The target is a CheY-like response regulator from Methanocella arvoryzae.

Target sequence: MSDGDDKKPFVAIVDDEPDLQKLYRLAISSRGYPISYIASDGTDALEKQSKANHKPDIVIIDHRMPTKNGVETTKEILATTPATRIIFVSADEAVEKEAIEAGATKFLKKPISLKDLLRNIDEEAKKVSA

Starting nanobody, numbered sequentially like the target: QVQLVESGGGLVQAGDSLRLSCAASGLSLSRLLMGWFRQAPGREREFVASIEGNYASSYGTDSVKGRFAISRDNAKNTMYLQMNSLKPEDTAVYYCAAVGDLDYLRGLLYWGQGTQVTVSS

A model of the two together, with the target as the first chain:
Amino acid sequence: MSDGDDKKPFVAIVDDEPDLQKLYRLAISSRGYPISYIASDGTDALEKQSKANHKPDIVIIDHRMPTKNGVETTKEILATTPATRIIFVSADEAVEKEAIEAGATKFLKKPISLKDLLRNIDEEAKKVSA
Amino acid sequence: QVQLVESGGGLVQAGDSLRLSCAASGLSLSRLLMGWFRQAPGREREFVASIEGNYASSYGTDSVKGRFAISRDNAKNTMYLQMNSLKPEDTAVYYCAAVGDLDYLRGLLYWGQGTQVTVSS
């Protein structure tokens, strides 16, 4: 059995702003992370999560989205895939405690630099293998 | 005013090569995160390749890896996508994209207007 086949974790992006989705896609892919799905709201995310060929190991979730917000989405993803690591992103600092209680492993306040986003993804990726 | 203009698309046969260019005005491409996306009819825009500053390039799918190469010429303020061993499945409108480093707080992503690549069998 071959050891050492290191594959980067799959990442999903959940955010209702189309330009931000593409910005994150460009940045995350530039570091070699495969993308599992990109979703525009929590309902879309849950549908894509259930249908994905490769479930994401790391999900980046915005809080304010139509239909189902980031906290609700976090809870539902973790209800079905508890090992998923959630990076929660919001302009609203007041939601941080709720996001962490819902199971998010990181909270990042918008605006966030691409450098900081990628660093946090790298940190979570190391924990996926553990 | 920032503009990204793609060129170099066209109609080619399977197995052929093309080089796409993305010329920028109003924005220096050096040190930026930039890349190529493509959109085939009836499909969503798909990531093809990216390059960041002086760092490594990255490619979207196994079907692209090894056939396409992204590069940049800072003196010409131009990004390139060299596409080799083209397949009919590569038929799409190709868009260049760039992230304005100074505008990251506003989440600005600049797009070109696209260039058509058509690969006949």

All structures and outcomes here come from computation, and no affinity has been measured.

## Trial 1: L33A/G35K/Y104S

In the binder's CDR1, L33 rests against target L26 and A27, while G35 grazes L26. Y104, in CDR3, lies against target I112. The three swaps are strongly disfavored by the calculation, and the starting design remains the current lead.

The variant has no reliable placement on the target. Trimming two large side chains and putting a charge beside a leucine could each be costly, but their effects cannot be separated.

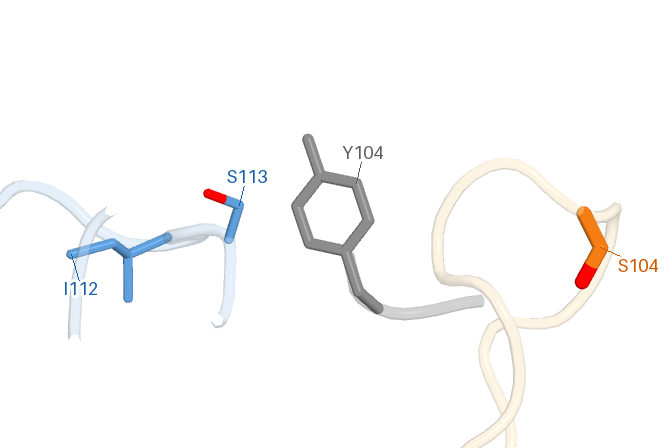
Y104S near target I112 and S113, with the variant laid onto the earlier pose, the old side chain gray, the new one orange and target residues blue. The close-ups each come from a single predicted structure, whose polar contacts are dashed; only those that persist from model to model count as bonds in the text.

## Trial 2: L33I/Y59V/R106Y

Binder L33 contacts target L26 and A27, whereas Y59 in CDR2 and R106 in CDR3 have no consistent partner. Predicted binding is improved, and all three swaps enter the current lead.

I33 keeps leucine's contacts and also reaches target S30. Y106 meets target L20, and V59 stays clear. An aromatic ring plausibly suits a leucine neighbor better than a charged arginine does, though no swap can claim the gain alone.

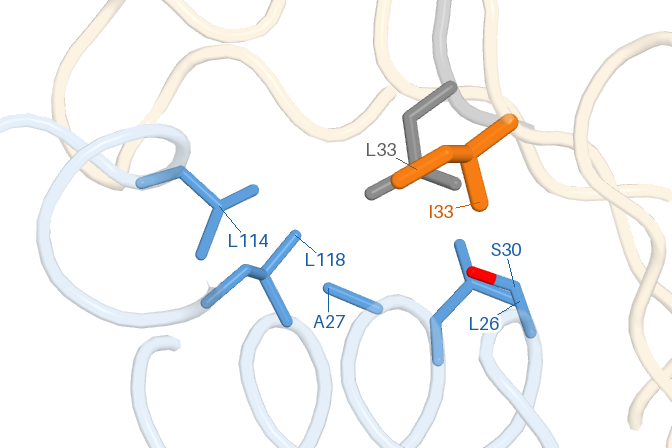
L33I with target L26, A27, S30, L114 and L118.

## Trial 3: G35S/E52A/Y55D

Binder G35 lightly touches target L26. In CDR2, E52 forms a salt bridge with target R31, and Y55 brushes target S30. This variant is expected to be a much weaker binder, so the current lead stays.

No dependable complex emerges. Alanine cannot make the salt bridge, but that need not be the cause: serine may crowd the space at 35, and aspartate replaces a ring with a charge at 55.

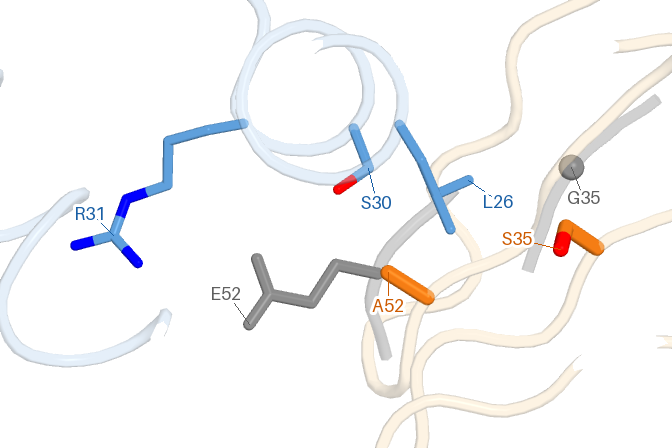
E52A and G35S with target L26, S30 and R31.

## Trial 4: I33K/Y104H

Binder I33 sits against target L26, A27 and S30, and Y104 now only skims target L114. Predicted binding is sharply reduced, and neither swap is kept.

The calculation cannot settle on a binding mode. Lysine is the likelier culprit, since burying its charge against a largely nonpolar patch would cost hydration, but histidine is not tested alone.

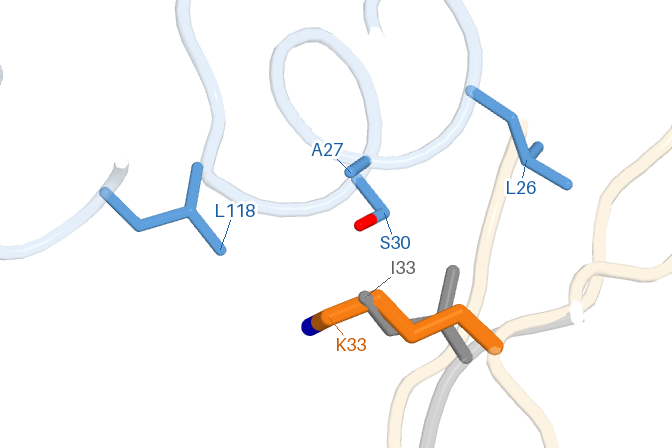
I33K with target L26, A27, S30 and L118.

## Trial 5: G35F

Binder G35, which has no side chain, makes only glancing contact with target L26. Phenylalanine here is heavily disfavored by the calculation and is dropped.

With this single swap, the model loses any convincing pose. A hydrophobic ring might seem a natural partner for leucine, but there is probably no room for it. Crowding could also account for the earlier variants with lysine and serine here.

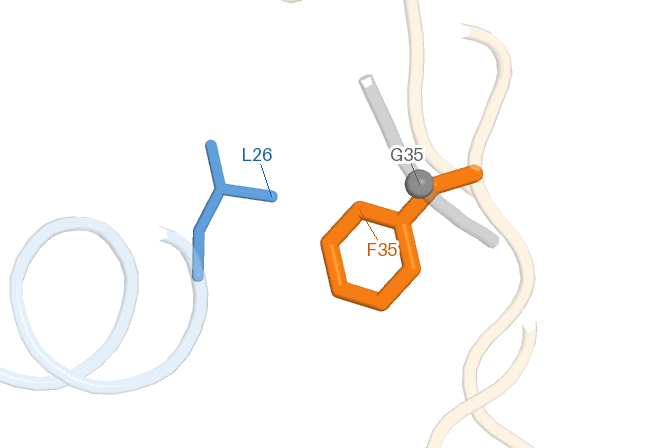
G35F with target L26.

## Trial 6: I51M/Y106M

Binder I51 in CDR2 grazes target S30, and Y106 leans on target L20. Predicted binding is essentially unchanged, so the current lead is retained.

Each methionine reproduces the contact of the residue it replaces. Target L20 seems to accept a flexible nonpolar chain about as readily as a ring.

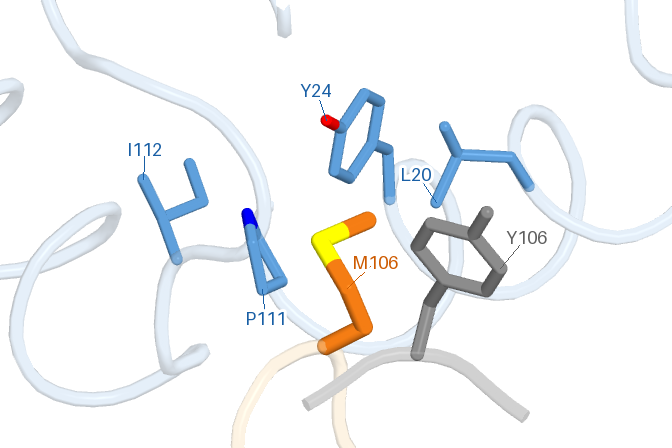
Y106M with target L20, Y24, P111 and I112, the old binder laid onto the new pose.

## Trial 7: E52G/V99I

Binder E52 makes its salt bridge with target R31, while V99 in CDR3 contacts target L23 and L114. The pair is favored by the calculation and joins the current lead.

I99 keeps valine's partners and extends to target L26 and A27, so its extra carbon probably fills nonpolar space. G52 merely brushes target S30, but binder Y55 gains a hydrogen bond to target R31. The two swaps share the credit, and the salt bridge is evidently dispensable in this setting.

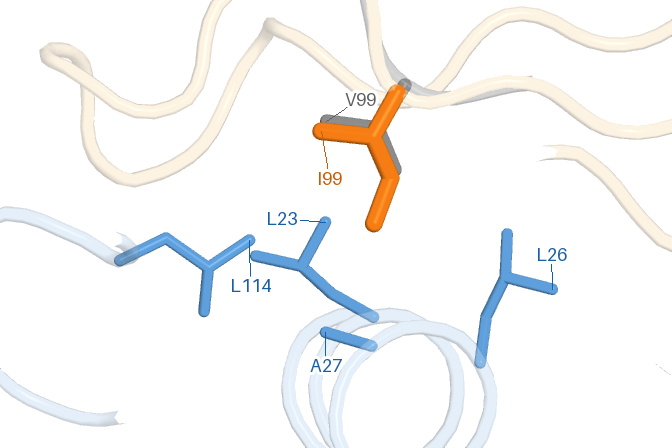
V99I with target L23, L26, A27 and L114.

## Trial 8: Y104S

Binder Y104 has just a light contact with target L114. With serine in its place, predicted binding is about the same, and the swap is not carried forward.

S104 skims target S113 and L114. Elsewhere, binder Y55 lets go of target R31 and binder L105 leaves target I112, at no apparent net cost. The ring seems to contribute little here, which shifts suspicion in trial 1 toward L33A and G35K, although the background differs.

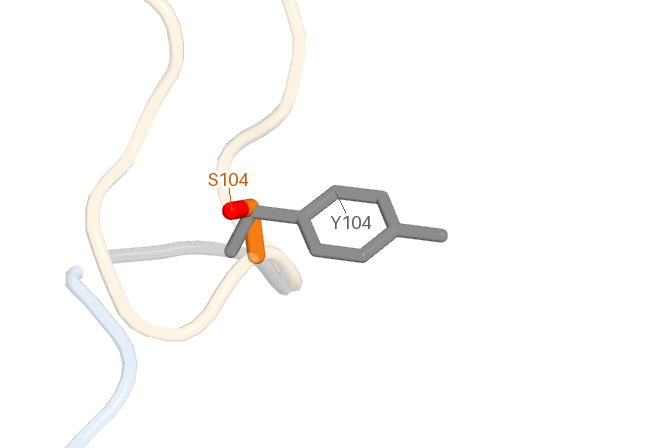
Y104S, with no target residue near enough to be drawn.

## Trial 9: S50E/I99L/Y104E

Binder S50 in CDR2 lies against target S30 and hydrogen-bonds to its backbone. I99 nestles among target L23, L26, A27 and L114, and Y104 grazes L114. The variant is expected to be a far weaker binder and is set aside.

It yields no trustworthy pose. Glutamate may be too long for the close approach at 50, or leucine the wrong shape at 99. Position 104 has tolerated serine, though a charge could behave differently.

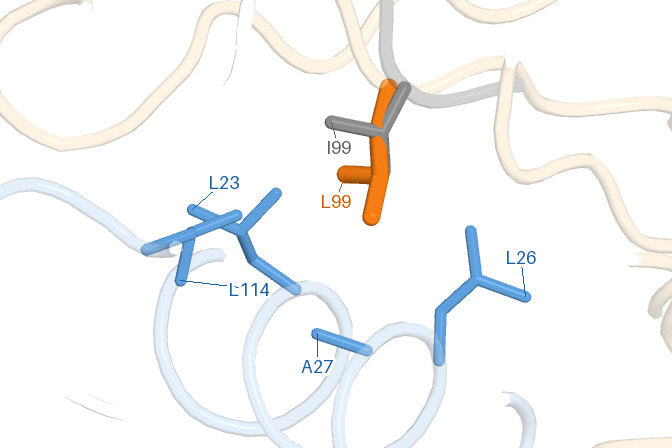
I99L with target L23, L26, A27 and L114.

## Trial 10: I51S

Binder I51 makes only marginal contact with target S30. Serine improves predicted binding, and this variant becomes the current lead.

The contacts do not explain the gain. S51 still just grazes target S30, binder I33 loses its contact with that residue, and binder S50 loses its hydrogen bond to it. Framework F47 also parts from target S29. The smaller side chain may let CDR2 settle differently, but that is conjecture.

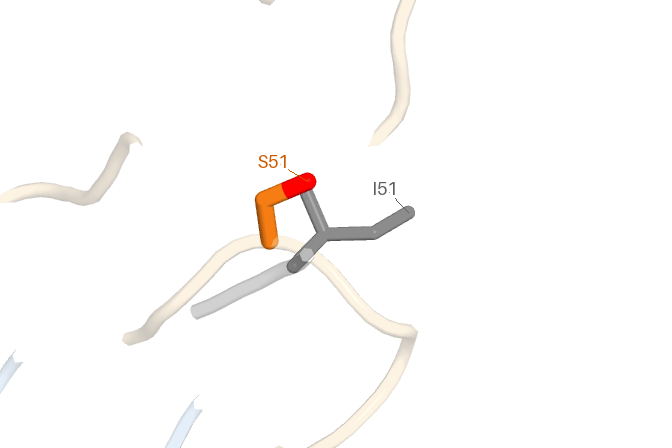
I51S, with no target residue close enough to appear.

## Trial 11: S50K

Binder S50 now lightly touches target L26, S29 and S30. Predicted binding is greatly reduced with lysine, leaving the current lead in place.

K50 presses against target S29 and S30, and binder Y106 regains contact with target L20. Added contact is therefore no guarantee of a better design. Lysine gains no salt bridge, and a long, charged side chain probably fits poorly so near the helix, as glutamate may have in trial 9.

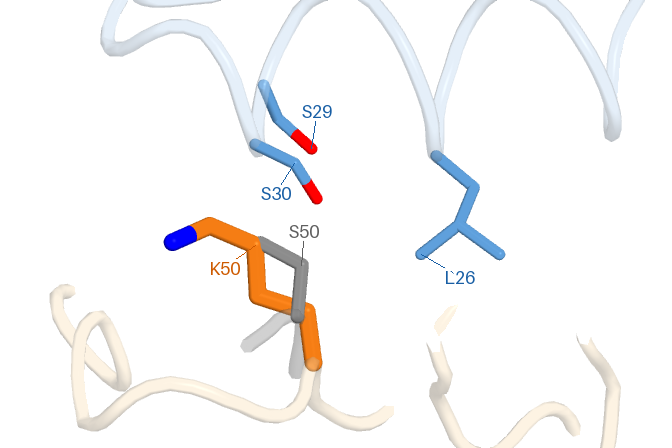
S50K with target L26, S29 and S30.

## Trial 12: G53P/G107P/L108E

Binder G53 in CDR2 has no regular partner, while G107 and L108 in CDR3 each brush target L23. The calculation finds little difference, and none of the swaps is adopted.

The pose shifts, with P107 lying against target L23 and L114 and binder S50 recovering its hydrogen bond to the backbone of target S30. P53 stays clear, and E108 only skims L23. These positions may be permissive, or gains and losses may cancel.

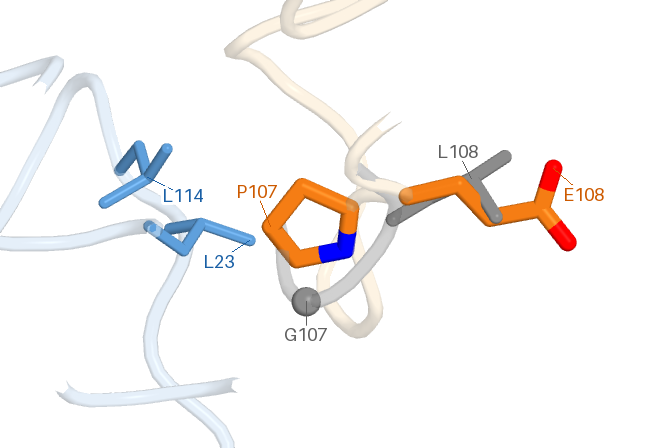
G107P and L108E with target L23 and L114.

## Trial 13: G35Y/D103T/G107I

Binder G35 grazes target L26, D103 in CDR3 forms a salt bridge with target K115, and G107 grazes target L23. The combination is strongly disfavored by the calculation and goes no further.

No credible complex is found. Given the result with phenylalanine, tyrosine at 35 could be enough to explain this. The costs of losing the salt bridge and of adding bulk at 107 remain unknown.

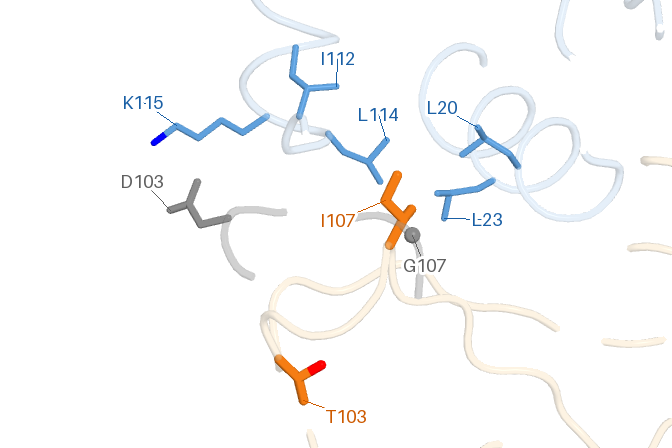
G107I and D103T with target L20, L23, I112, L114 and K115, the variant laid onto the earlier pose.

## Trial 14: I99L

Binder I99 contacts target L23, L26, A27 and L114. Its isomer leucine is expected to give a much weaker binder, so isoleucine stays.

L99 holds on to L23 and L114 but loses L26 and A27. Renewed contacts from binder F47 to target S29, and from binder S50 to the backbone of target S30, do not compensate. Shape seems to matter, since isoleucine and valine branch next to the backbone while leucine branches farther out. This swap may also account for much of trial 9.

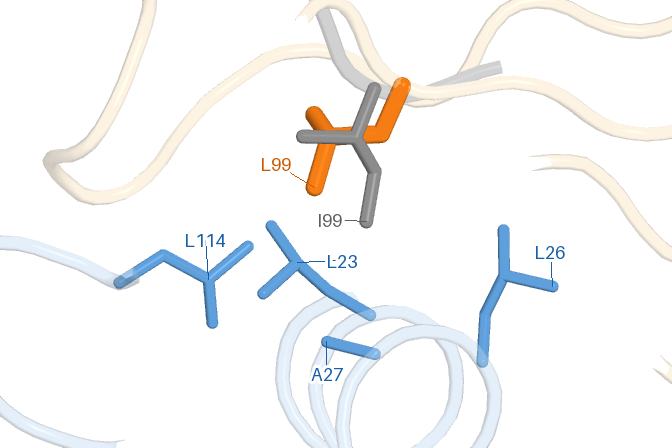
I99L with target L23, L26, A27 and L114.

## Trial 15: V59W/A97M

Binder V59 skims target R25, and A97, at the base of CDR3, skims target L26. Predicted binding is reduced by a wide margin, and the current lead stands.

W59 finds no lasting partner. M97 reaches target L23 and L26 and binder Y106 meets target L20, but binder L109 loses target K22. Methionine may wedge apart a snug interface, though tryptophan could also be responsible.

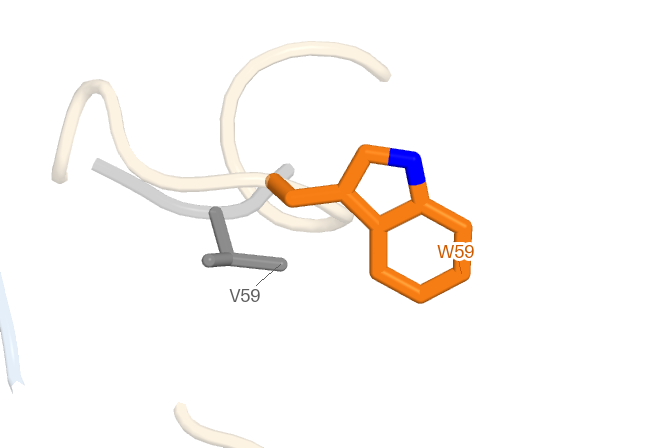
V59W, with no target residue within drawing range.

## Trial 16: A56T/G107P

Binder A56 in CDR2 has no stable contact, and G107 lightly touches target L23. Predicted binding is effectively unchanged, so neither swap is kept.

T56 remains away from the target, while P107 again meets target L23 and L114. Proline appears to be accommodated here without a clear benefit.

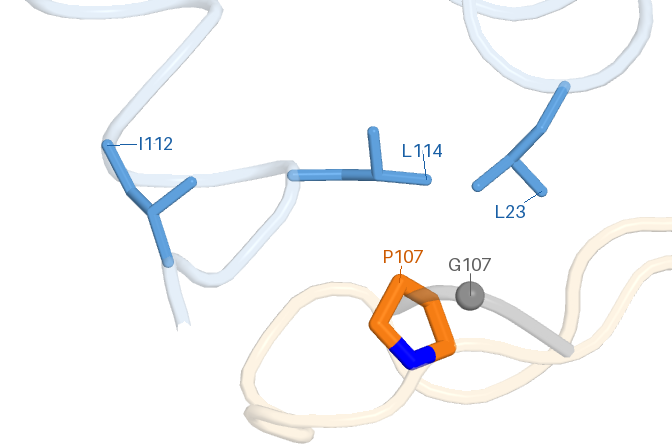
G107P with target L23, I112 and L114.

## The best design and what the target wants

The best design comes from trial 10 and carries L33I/I51S/E52G/Y59V/V99I/R106Y. It is expected to be a much stronger binder than the start, though its modelled interface is only moderately confident.

Final sequence: QVQLVESGGGLVQAGDSLRLSCAASGLSLSRLIMGWFRQAPGREREFVASSGGNYASSVGTDSVKGRFAISRDNAKNTMYLQMNSLKPEDTAVYYCAAIGDLDYLYGLLYWGQGTQVTVSS

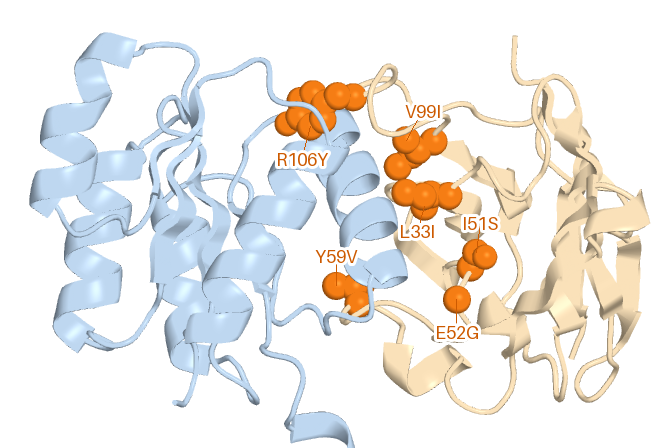
The whole final complex, with the target pale blue, the binder pale orange and side chains that differ from the start as orange spheres.

The predictions favor a close nonpolar fit over target L23, L26, A27 and L114. Isoleucine at binder position 99 spans this patch, and binder I33, F37 and F47 help cover target L26. Around it, binder F37, R45, L109 and W111 contact target K22, and binder S58 hydrogen-bonds to target R25. Binder L102 meets target L114 and K115, and binder D103 pairs with K115. These surrounding contacts are modelled, but none is tested by a swap of its own.

On the binder, the calculation favors keeping glycine at 35 and serine at 50 and 51, while positions 104 and 106 allow some variety. The clearest things to avoid are bulk at 35, lysine at 50 and leucine at 99. Charge at 33 and enlargement at 97 are also suspect, though seen only alongside other swaps. Overall, the predictions favor side chains shaped to the available space, and extra contacts alone are not enough.